# Design review: a nanobody against zebrafish Wdr83

The starting design was a nanobody (VHH) directed at WD repeat domain-containing protein 83 (Wdr83) from Danio rerio. All structures and binding effects described here were computed, and none was measured.

Target sequence: MAFPQPRPQAPQLPQHLWRTVDCQQGAVRAVRFNADGNYLLTCGSDKSLKLWSVSRGTLLKTYSGHGYEVLDADGSYDNSQLCSCSSDKTVILWDVASGQVTRKLRGHAGKVNCVQFNEEATVMLSGSIDGTVRCWDTRSRRMEPIQILDESQDGISSLKVSEHELLTGSVDGRVRRYDLRMGQLQVDYIGSPITCVCFSRDGQCTLSSSLDSTVRLLDKSTGEMLGEYSGHVNKGYKLDCCLTDKDTHVLSCSEDGHVYYWDLVEGSLTLKLPVGKAVVQSLSFHPTEPRLLTSMEGRVQVWGAEPEDAAENES

Starting design: QVQLVETGGGLVQPGGSLRLSCTASGFTFSTYAMNWVRQAPGKGLEWLSGISSGGSYTSYADSVKGRFTISRDNAKNTLYLQMNSLQPDDTAVYFCARSEWYGDSHLGYFDYWGQGTQVTVSS

Computed backbone of the complex, before any changes:
């Protein structure tokens, strides 16, 4: 009698609503897990940044200091610091525990669309509609950037940092990857304004979303297109895309109120998750678990792979 | 302090051409997307075209695609619309409008508008 070959366990996809959070921040422009996935950040059009417990759905702290909408945020690996960026053209570094502004950094000529710490939280990187990426030293009292990257011919919409690499997406239709260690630059031409970029979890691929309603997966080293995912609507909004915790599926926000899931390898639509009746503007996937955050208008929702049970509501 | 001033409207024969200009002041022009919108007599607003802050991306409504060309000169703080093959149903007040995102047909994204310039296409 022959035993069946072992199969990879089918990926669990977050499709069950666990929690709805009414953030009271106006529109939530971005939602982000922190590095360990136990906390989430909400970036409000009311100029506030808020920190929440994912498991309890409770507000932990509000960070006030931006003069206009907060457009993006990130938490440091050790949970001691936050950074945020805004339509007020500034980047703010926050002390998590006290809620105080550590630095308010000026220099961008237009709204700042994206911000992230490097892995060690020694640098913040910010990208602006002014077409520049600026690098800021988190430990210095200096208020000037330590580096300005100005290769883009139009605004920066998204950036991500992984180890020694910086990935940027621009309105000029290009995805740029900087090797910060070697000083090298690779450019991949997509041809439509980029709205979001990210690395695959294994670091071998890049993913980009663009205003031609298409998400593309590229081989990082060669620039070869490995996958192309469509059927959603992305025509006028800066929408997020990502990969699942185990690189099995591609996700995208959509203007039609859904989150789309495609099988990474086959490219086929696996799930069209109904979030609501408005634009789903932001999403974030948990670093290690099949858990998803979505934002739609002023509402953030937490999605899990299993129906929520009452024991998790009490934790 | 944000000001957008359209010029270049007027009377033109069917099949003719016209070039509109929009001069911007009171803000950093090169960090905003720009749009053209029109309103025909007794009708609602119709988005026509948009251009990204750096000028690298343009988009058009189907009704004007192939006939109208949007462009910008960031050194002169000026937005342009070249209109070719004009027909009587292109008669409208033409507005330039500022947005913080690209060439989107959703008019609610436009935070500042010019006063408009009249274009009349008539024999």
């Amino acid at each position: 009698m022959a035993f069946p070959q072992p199969r990879p366990q089918a990926p669990q996809l977050p499709q069950h609503l666990w929690r709805t959070v009414d953030c009271q921040q106006g529109a939530v422009r971005a939602v982000r897990f922190n590095a360990d996935g136990n906390y989430l950040l909400t970036c409000g059009s009311d100029k506030s940044l808020k920190l929440w417990s994912v498991s309890r759905g409770t507000l932990l702290k509000t960070y006030s200091g931006h003069g206009y909408e907060v457009l993006d945020a990130d938490g440091s690996y050790d949970n001691s610091q936050l950074c945020s960026c805004s339509s007020d053209k500034t980047v703010i570094l926050w002390d998590v525990a006290s809620g105080q502004v550590t630095r308010k950094l000026r220099g961008h000529a237009g709204k700042v669309n994206c911000v992230q710490f490097n892995e060690e939280a020694t640098v913040m990187l910010s990208g602006s509609i002014d077409g520049t990426v600026r690098c800021w030293d988190t430990r210095s009292r200096r208020m000037e950037p330590i580096q300005i990257l100005d290769e883009s011919q139009d605004g920066i919409s998204s950036l991500k940092v992984s180890e020694h690499e910086l990935l940027t997406g621009s309105v000029d239709g290009r995805v740029r990857r900087y090797d910060l260690r070697m000083g090298q630059l690779q450019v991949d031409y997509i041809g439509s304004p980029i709205t979001c970029v990210c690395f695959s979890r294994d670091g071998q691929c890049t993913l980009s979303s663009s205003l031609d309603s298409t998400v593309r997966l590229l081989d990082k080293s060669t620039g070869e297109m490995l996958g192309e995912y469509s059927g959603h609507v992305n025509k006028g909004y800066k929408l997020d895309c990502c990969l699942t915790d185990k690189d099995t599926h591609v996700l995208s926000c959509s203007e039609d109120g859904h989150v789309y899931y495609w099988d990474l390898v086959e490219g086929s639509l696996t799930l069209k998750l109904p979030v609501g009746k408005a634009v789903v503007q932001s999403l974030s996937f948990h670093p290690t678990e099949p858990r998803l955050l979505t934002s739609m208008e002023g509402r953030v929702q937490v999605w899990g792979a299993e129906p929520e049970d009452a024991a998790e509501n009490e934790s | 302090q944000v000001q957008l001033v359209e010029t270049g409207g007027g009377l033109v024969q069917p099949g003719g051409s016209l070039r509109l200009s929009c001069t911007a002041s009171g803000f950093t022009f090169s960090t905003y997307a720009m749009n053209w919108v029109r309103q025909a007599p007794g009708k609602g607003l119709e988005w026509l075209s948009g251009i990204s802050s750096g000028g690298s991306y343009t988009s058009y409504a189907d009704s004007v695609k192939g006939r109208f060309t949007i462009s910008r000169d960031n050194a002169k703080n000026t937005l342009y619309l070249q209109m070719n093959s004009l027909q009587p149903d292109d008669t409208a007040v033409y507005f330039c409008a500022r947005s913080e995102w690209y060439g989107d047909s959703h008019l609610g994204y436009f935070d500042y508008w010019g006063q408009g310039t009249q274009v009349t296409v008539s024999s």

Numbering runs sequentially along each chain, without an antibody scheme. In CDR1, Thr31 rested on target Ala109, Gly110 and Asp130. CDR2 surrounded target Asp154 with hydrogen bonds from Ser52 through Ser56, while Tyr57 lay against target Pro193. In CDR3, Glu100 formed a salt bridge with target Lys111, Trp101 reached target Gly236 and Lys238, and Tyr102 covered target Val171, Pro193 and Leu211.

## CDR3 and the surface around target Val171

Provided the binder carried threonine in place of Ser56, proline in place of Glu100, tryptophan in place of Gly103 and glutamate in place of Asp104, its predicted hold loosened. Trp103 spread across target Val171, Leu211 and Tyr237, but position 100 lost its salt bridge and Tyr102 left target Val171. In this combination the losses may have outweighed the new packing. The starting design remained the baseline.

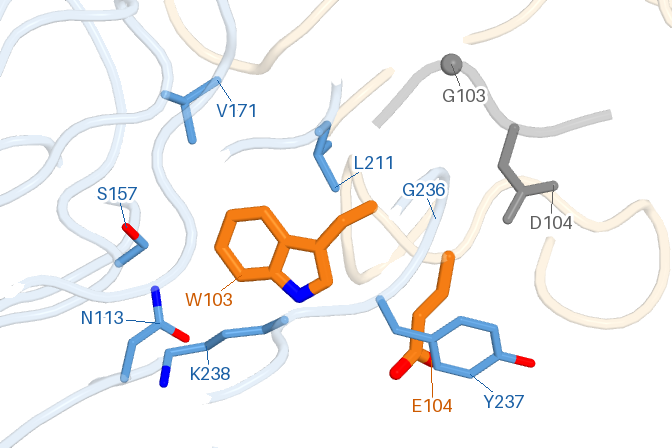
Tryptophan in place of Gly103 and glutamate in place of Asp104, with old side chains overlaid in gray, new ones in orange and target residues, including Val171, Leu211 and Tyr237, in blue. In every panel, a dashed line is a polar contact in that particular model; only those that persist from model to model count as bonds in the text.

The binder was changed by tryptophan in place of Ala33, proline in place of Glu100, glutamate in place of Tyr102, tryptophan in place of Gly103 and glutamate in place of Asp104. What followed was a slight predicted enhancement, making this the baseline. In a shifted pose, Trp33 of CDR1 met target Val171, and Trp103 covered that residue along with target Leu211 and Tyr237. Glu102 hydrogen-bonded to target Asn113, and Glu104 paired with target Arg29. Large rings plausibly suited this nonpolar patch, and acids its polar rim, though no change was isolated.

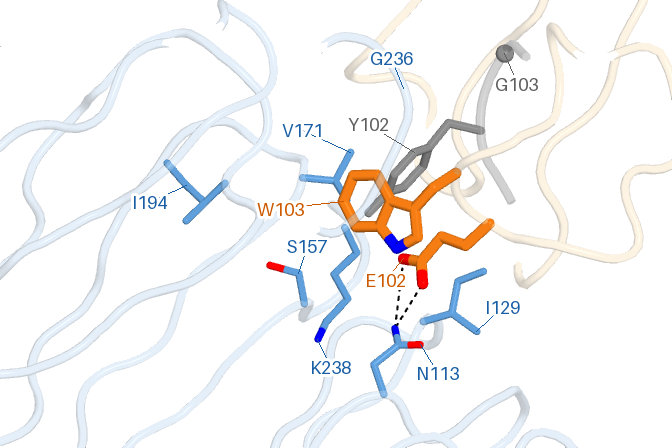
Glutamate in place of Tyr102 and tryptophan in place of Gly103, old binder overlaid, with target Asn113, Ile129 and Val171.

## The flanks of the three loops

After substitution of threonine in place of Ser56, methionine in place of Ser105 and tyrosine in place of His106, predicted affinity was about the same, and the baseline stood. Thr56 reached target Gln153 but lost serine's hydrogen bond to the target Val171 backbone. Tyr106 bonded to target Glu255, while Trp103 slipped off target Val171, so gains and losses may have cancelled.

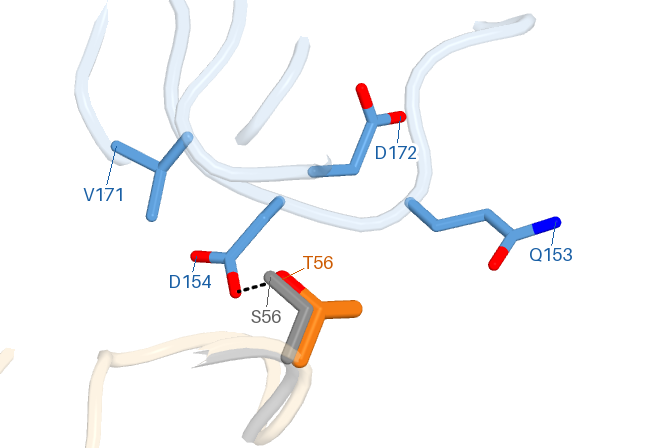
Threonine in place of Ser56, with target Gln153, Asp154 and Val171.

With arginine in place of Ser30 and leucine in place of Ser105, the modelled hold tightened slightly, and both were kept. Arg30 in CDR1 only grazed target Ala109 and Asp130, and Leu105 in CDR3 found no lasting partner. Attraction between the arginine and that aspartate is possible, but the contacts explain little.

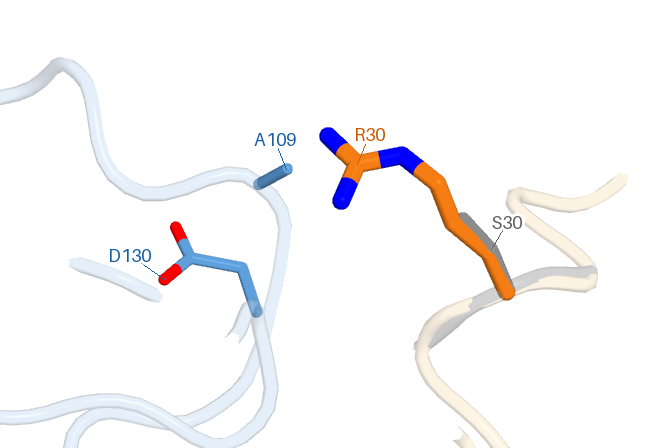
Arginine in place of Ser30, with target Ala109 and Asp130.

The binder received isoleucine in place of Thr28, leucine in place of Ser99 and aspartate in place of Trp101. No net effect on binding was predicted, and none was adopted. Ile28 settled on target Ala109. Where Trp101 had only brushed target Lys111, Asp101 formed salt bridges with it and target Arg29, but nearby target Glu69 may have offset that attraction.

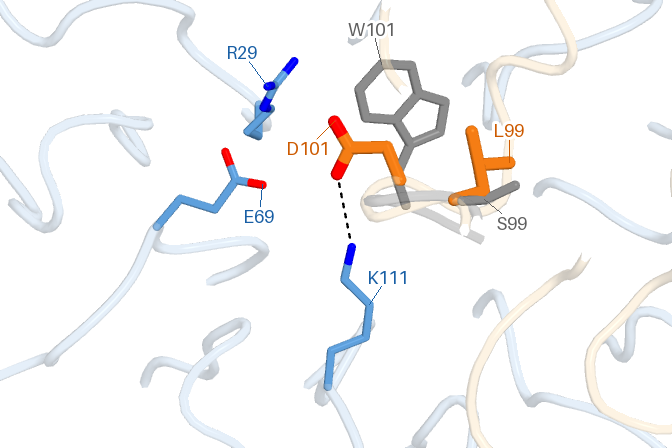
Aspartate in place of Trp101 and leucine in place of Ser99, with target Arg29, Glu69 and Lys111.

After threonine was put in place of Ser56 and methionine in place of Leu105, computed affinity was essentially unchanged, so the baseline stayed. Thr56 again traded a hydrogen bond for packing, Met105 made no stable contact, and Glu104 added a hydrogen bond to target Tyr237 without evident benefit.

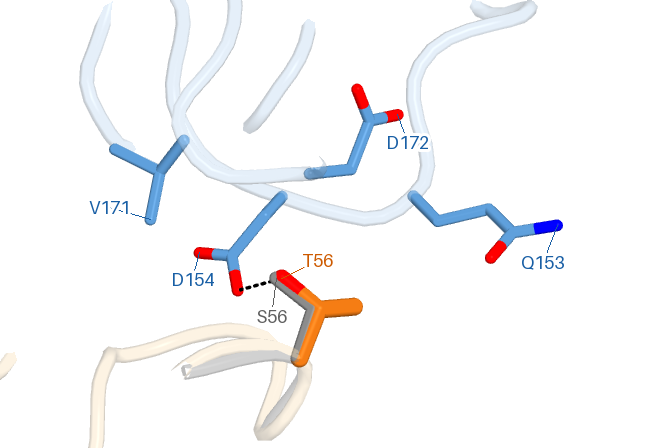
Threonine in place of Ser56, with target Gln153, Val171 and Asp172.

Provided threonine stood in place of Ser56, leucine in place of Ser99 and methionine in place of Leu105, the predicted grip held level. Thr56 made the same trade and Trp101 leaned on target Arg29, but neither Leu99 nor Met105 engaged the target. The baseline was retained.

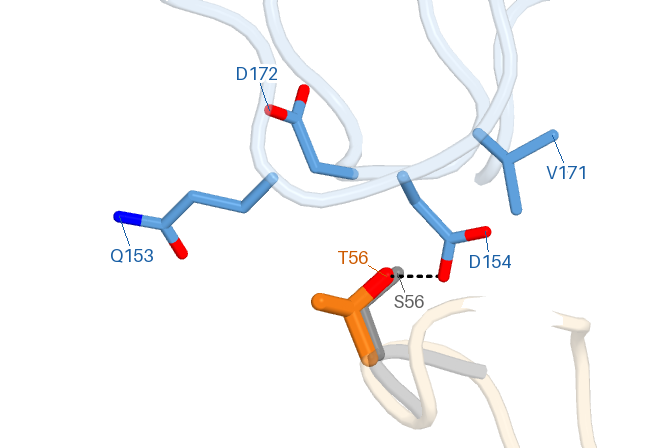
Threonine in place of Ser56, beside target Gln153, Asp154 and Asp172.

## Around target Asp154 and Lys111

The binder was altered by valine in place of Arg30, histidine in place of Ser53 and arginine in place of Gly55. Severe predicted impairment followed, and the variant was dropped. It could not be placed reliably on the target, so its contacts are unknown. Ser53 and Gly55 had both hydrogen-bonded to target Asp154, and larger residues may have distorted that tight CDR2 turn.

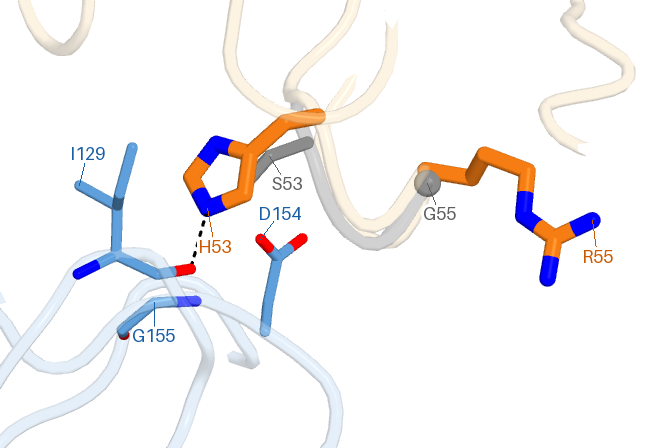
Histidine in place of Ser53 and arginine in place of Gly55, with target Ile129, Asp154 and Gly155.

After introduction of aspartate in place of Trp101, methionine in place of Leu105 and serine in place of Tyr109, expected affinity was slightly higher, and this became the baseline. Of these CDR3 residues, only Asp101 engaged the target, turning a marginal contact with target Lys111 into a salt bridge. That pairing may have helped, although the same aspartate had appeared in a neutral variant.

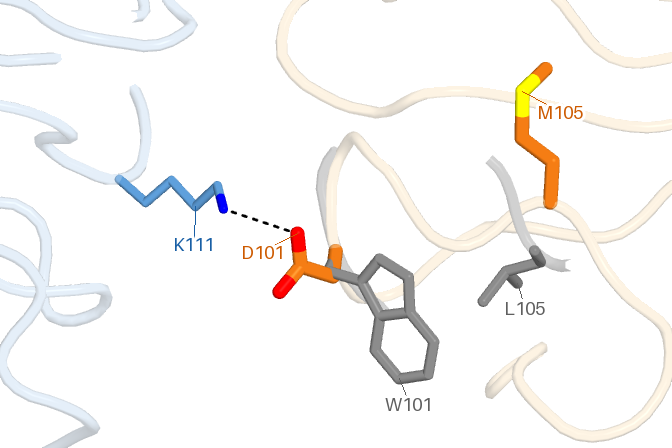
Aspartate in place of Trp101 and methionine in place of Leu105, with target Lys111.

With valine in place of Thr28, asparagine in place of Thr31, histidine in place of Gly54, tyrosine in place of Ser56 and tyrosine in place of Glu102, the predicted hold loosened greatly. His54 and Tyr56 found new hydrogen bonds, to the target's Ile129 backbone and Arg174 respectively, but Gly55 lost its bond to target Asp154. Positions 101 and 102 both lost salt bridges to target Lys111. Disturbing these two polar sites probably cost more than the new bonds returned, and nothing was kept.

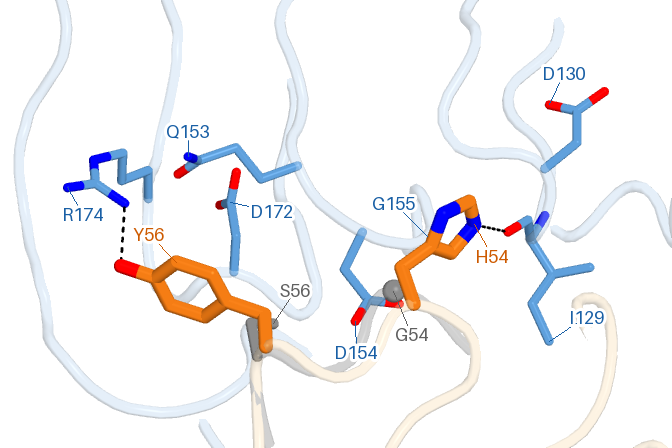
Tyrosine in place of Ser56 and histidine in place of Gly54, with target Ile129, Asp154 and Arg174.

## Along the target's Gly236 loop

The binder took tyrosine in place of Ser59, leucine in place of Ser99, leucine in place of Met105, proline in place of His106 and phenylalanine in place of Leu107. The predicted result was enhanced binding, and all were carried forward. Unlike the methionine before it, Leu105 lay against target Gly236 and made a backbone-to-backbone hydrogen bond with it. The other changes made no persistent contacts. Since leucine at 105 had earlier been unengaged, its new neighbours may have reshaped CDR3.

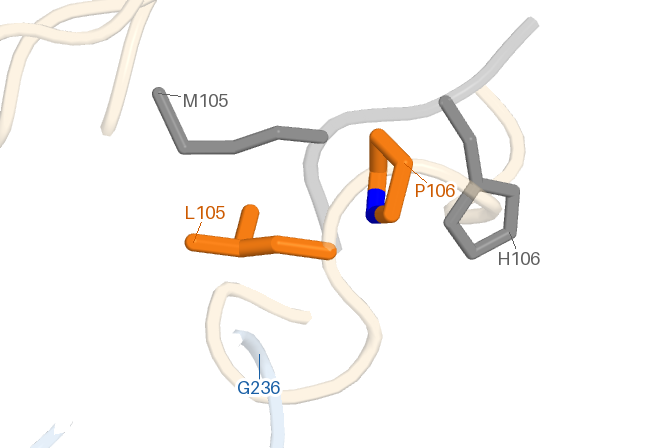
Leucine in place of Met105 and proline in place of His106, old binder overlaid, with target Gly236.

After substitution of threonine in place of Ser56, tyrosine in place of Pro106 and lysine in place of Phe107, modelled affinity was about the same, leaving the baseline intact. Thr56 added target Gln153, Tyr106 reached target Lys235 and Gly236, and Lys107 skimmed target Tyr237. Neither Pro106 nor Phe107 therefore seemed indispensable.

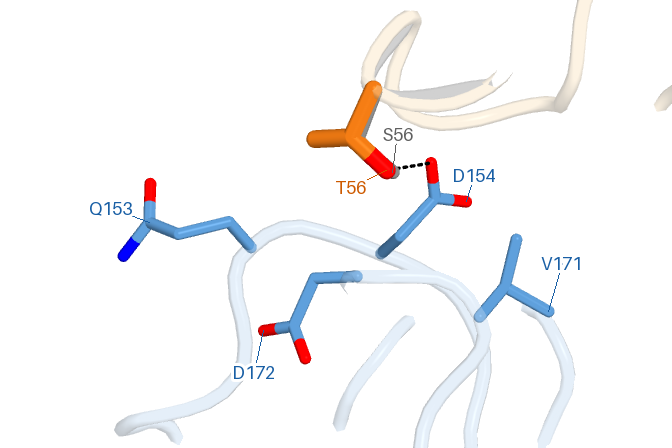
Threonine in place of Ser56, near target Gln153, Asp154 and Asp172.

The binder was changed by asparagine in place of Gly54, leucine in place of Tyr57, asparagine in place of Trp103 and leucine in place of Glu104. What followed was a large predicted impairment with no trustworthy pose, and the variant was set aside. Tyr57 and Trp103 had both covered target Leu211, Glu104 had paired with target Arg29, and Gly54 had bonded to target Asp154. Losing so much aromatic surface is one plausible cause among several.

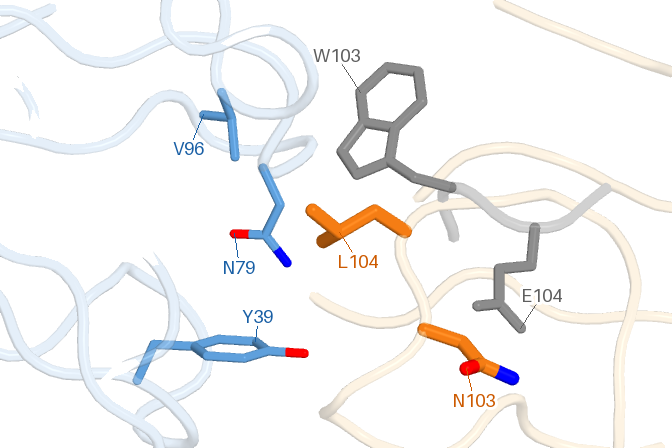
Asparagine in place of Trp103 and leucine in place of Glu104, old binder overlaid, with target Tyr39, Asn79 and Val96.

## The rim of the interface

Provided the binder had serine in place of Arg30, phenylalanine in place of Leu99 and tyrosine in place of Phe107, its computed hold loosened, so the baseline stood. Ser30 gave up arginine's faint contact with target Ala109 and Asp130, while positions 99 and 107 had no steady partner before or after. These contacts do not account for the decline.

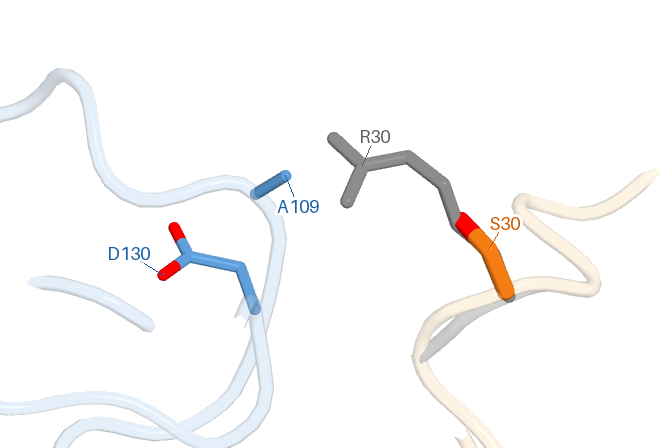
Serine in place of Arg30, with target Ala109 and Asp130.

After introduction of isoleucine in place of Thr28, threonine in place of Ser56, methionine in place of Leu105, phenylalanine in place of Pro106 and serine in place of Phe107, predicted affinity was slightly higher, giving a new baseline. Ile28 sat more fully on target Ala109, and Thr56 added target Gln153. Met105 extended to target Leu211 while keeping the backbone bond to target Gly236, which Phe106 now also touched. Small packing gains may have added up.

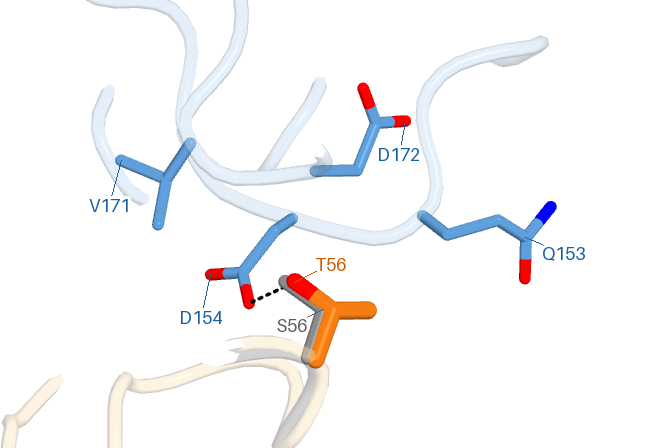
Threonine in place of Ser56, with target Gln153, Asp154 and Asp172.

With glutamate in place of Ile28, the predicted grip held steady, and isoleucine stayed. Contact with target Ala109 became marginal, suggesting that packing at this CDR1 position contributed little by itself.

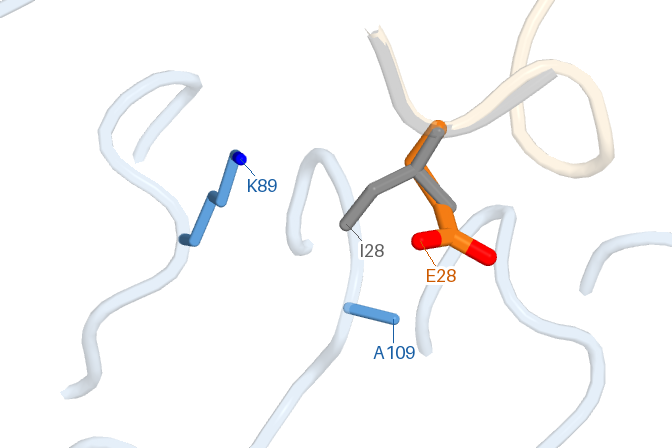
Glutamate in place of Ile28, with target Lys89 and Ala109.

The binder received isoleucine in place of Thr56. No net effect on binding was computed, and threonine was retained. Ile56 kept the packing on target Gln153, Asp154 and Asp172 and the backbone bond to that first aspartate. The hydrogen bond from threonine's hydroxyl disappeared and was apparently dispensable.

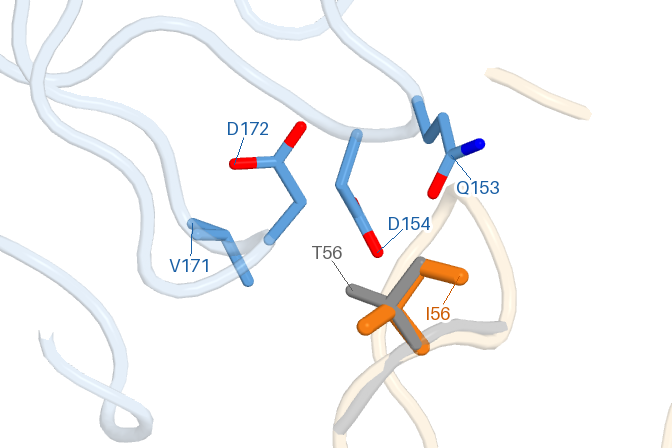
Isoleucine in place of Thr56, with target Gln153, Asp154 and Asp172.

After threonine was put in place of Ile28 and tyrosine in place of Glu104, expected affinity was about the same, and the baseline remained. Thr28 only grazed target Ala109. Tyr104 exchanged the salt bridge with target Arg29 for packing and a hydrogen bond, and also bonded to target Gln281, which may have compensated for the lost charge.

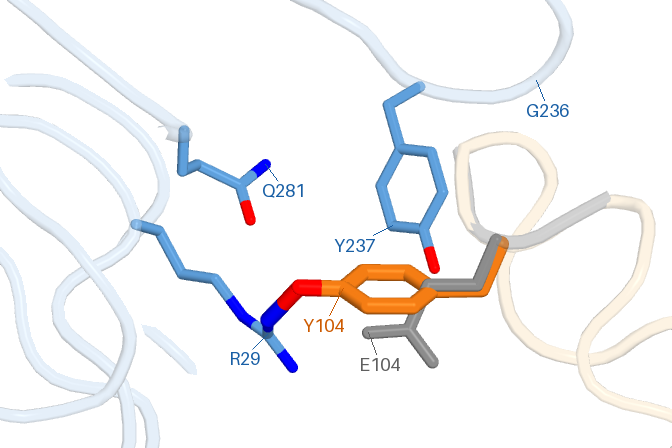
Tyrosine in place of Glu104, with target Arg29, Tyr237 and Gln281.

## The whole interface

The best design was the baseline that brought together Ile28, Thr56, Met105, Phe106 and Ser107. It also carried Arg30, Trp33, Tyr59, Leu99, Pro100, Asp101, Glu102, Trp103, Glu104 and Ser109. It was predicted to bind far better than the start, with a confidently modelled interface.

Final design: QVQLVETGGGLVQPGGSLRLSCTASGFIFRTYWMNWVRQAPGKGLEWLSGISSGGTYTYYADSVKGRFTISRDNAKNTLYLQMNSLQPDDTAVYFCARLPDEWEMFSGSFDYWGQGTQVTVSS

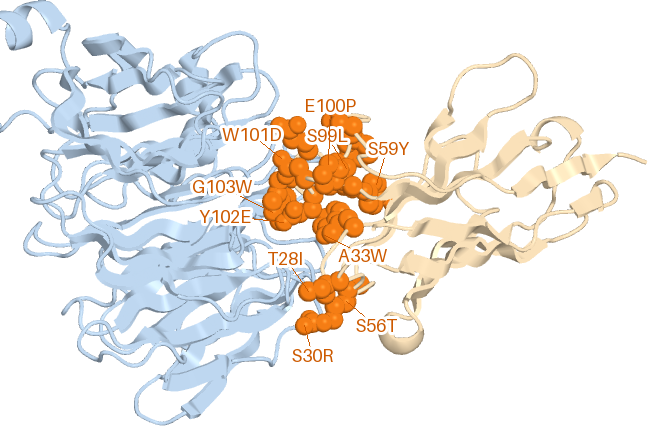
The final complex, with the target pale blue, the binder pale orange and side chains that differ from the start as orange spheres.

The predictions favor a compact CDR2 turn, with serines at 52 and 53 and glycines at 54 and 55 supplying hydrogen bonds to target Asp154. They favor aromatic residues at binder positions 33, 57 and 103 over the target's Val171, Pro193, Leu211 and Tyr237, and acids at 101 and 102 facing target Lys111. Binder position 104 accepted either glutamate or tyrosine as a partner for target Arg29, while leucine or methionine at 105 suited a backbone running against target Gly236.

Binder positions 28, 106 and 107 looked tolerant, and 56 accepted serine, threonine or isoleucine. The predictions argue against crowding binder positions 53 to 55, stripping the rings from 57 and 103, or leaving target Lys111 without an acidic partner, although each of these warnings rests on changes made in combination.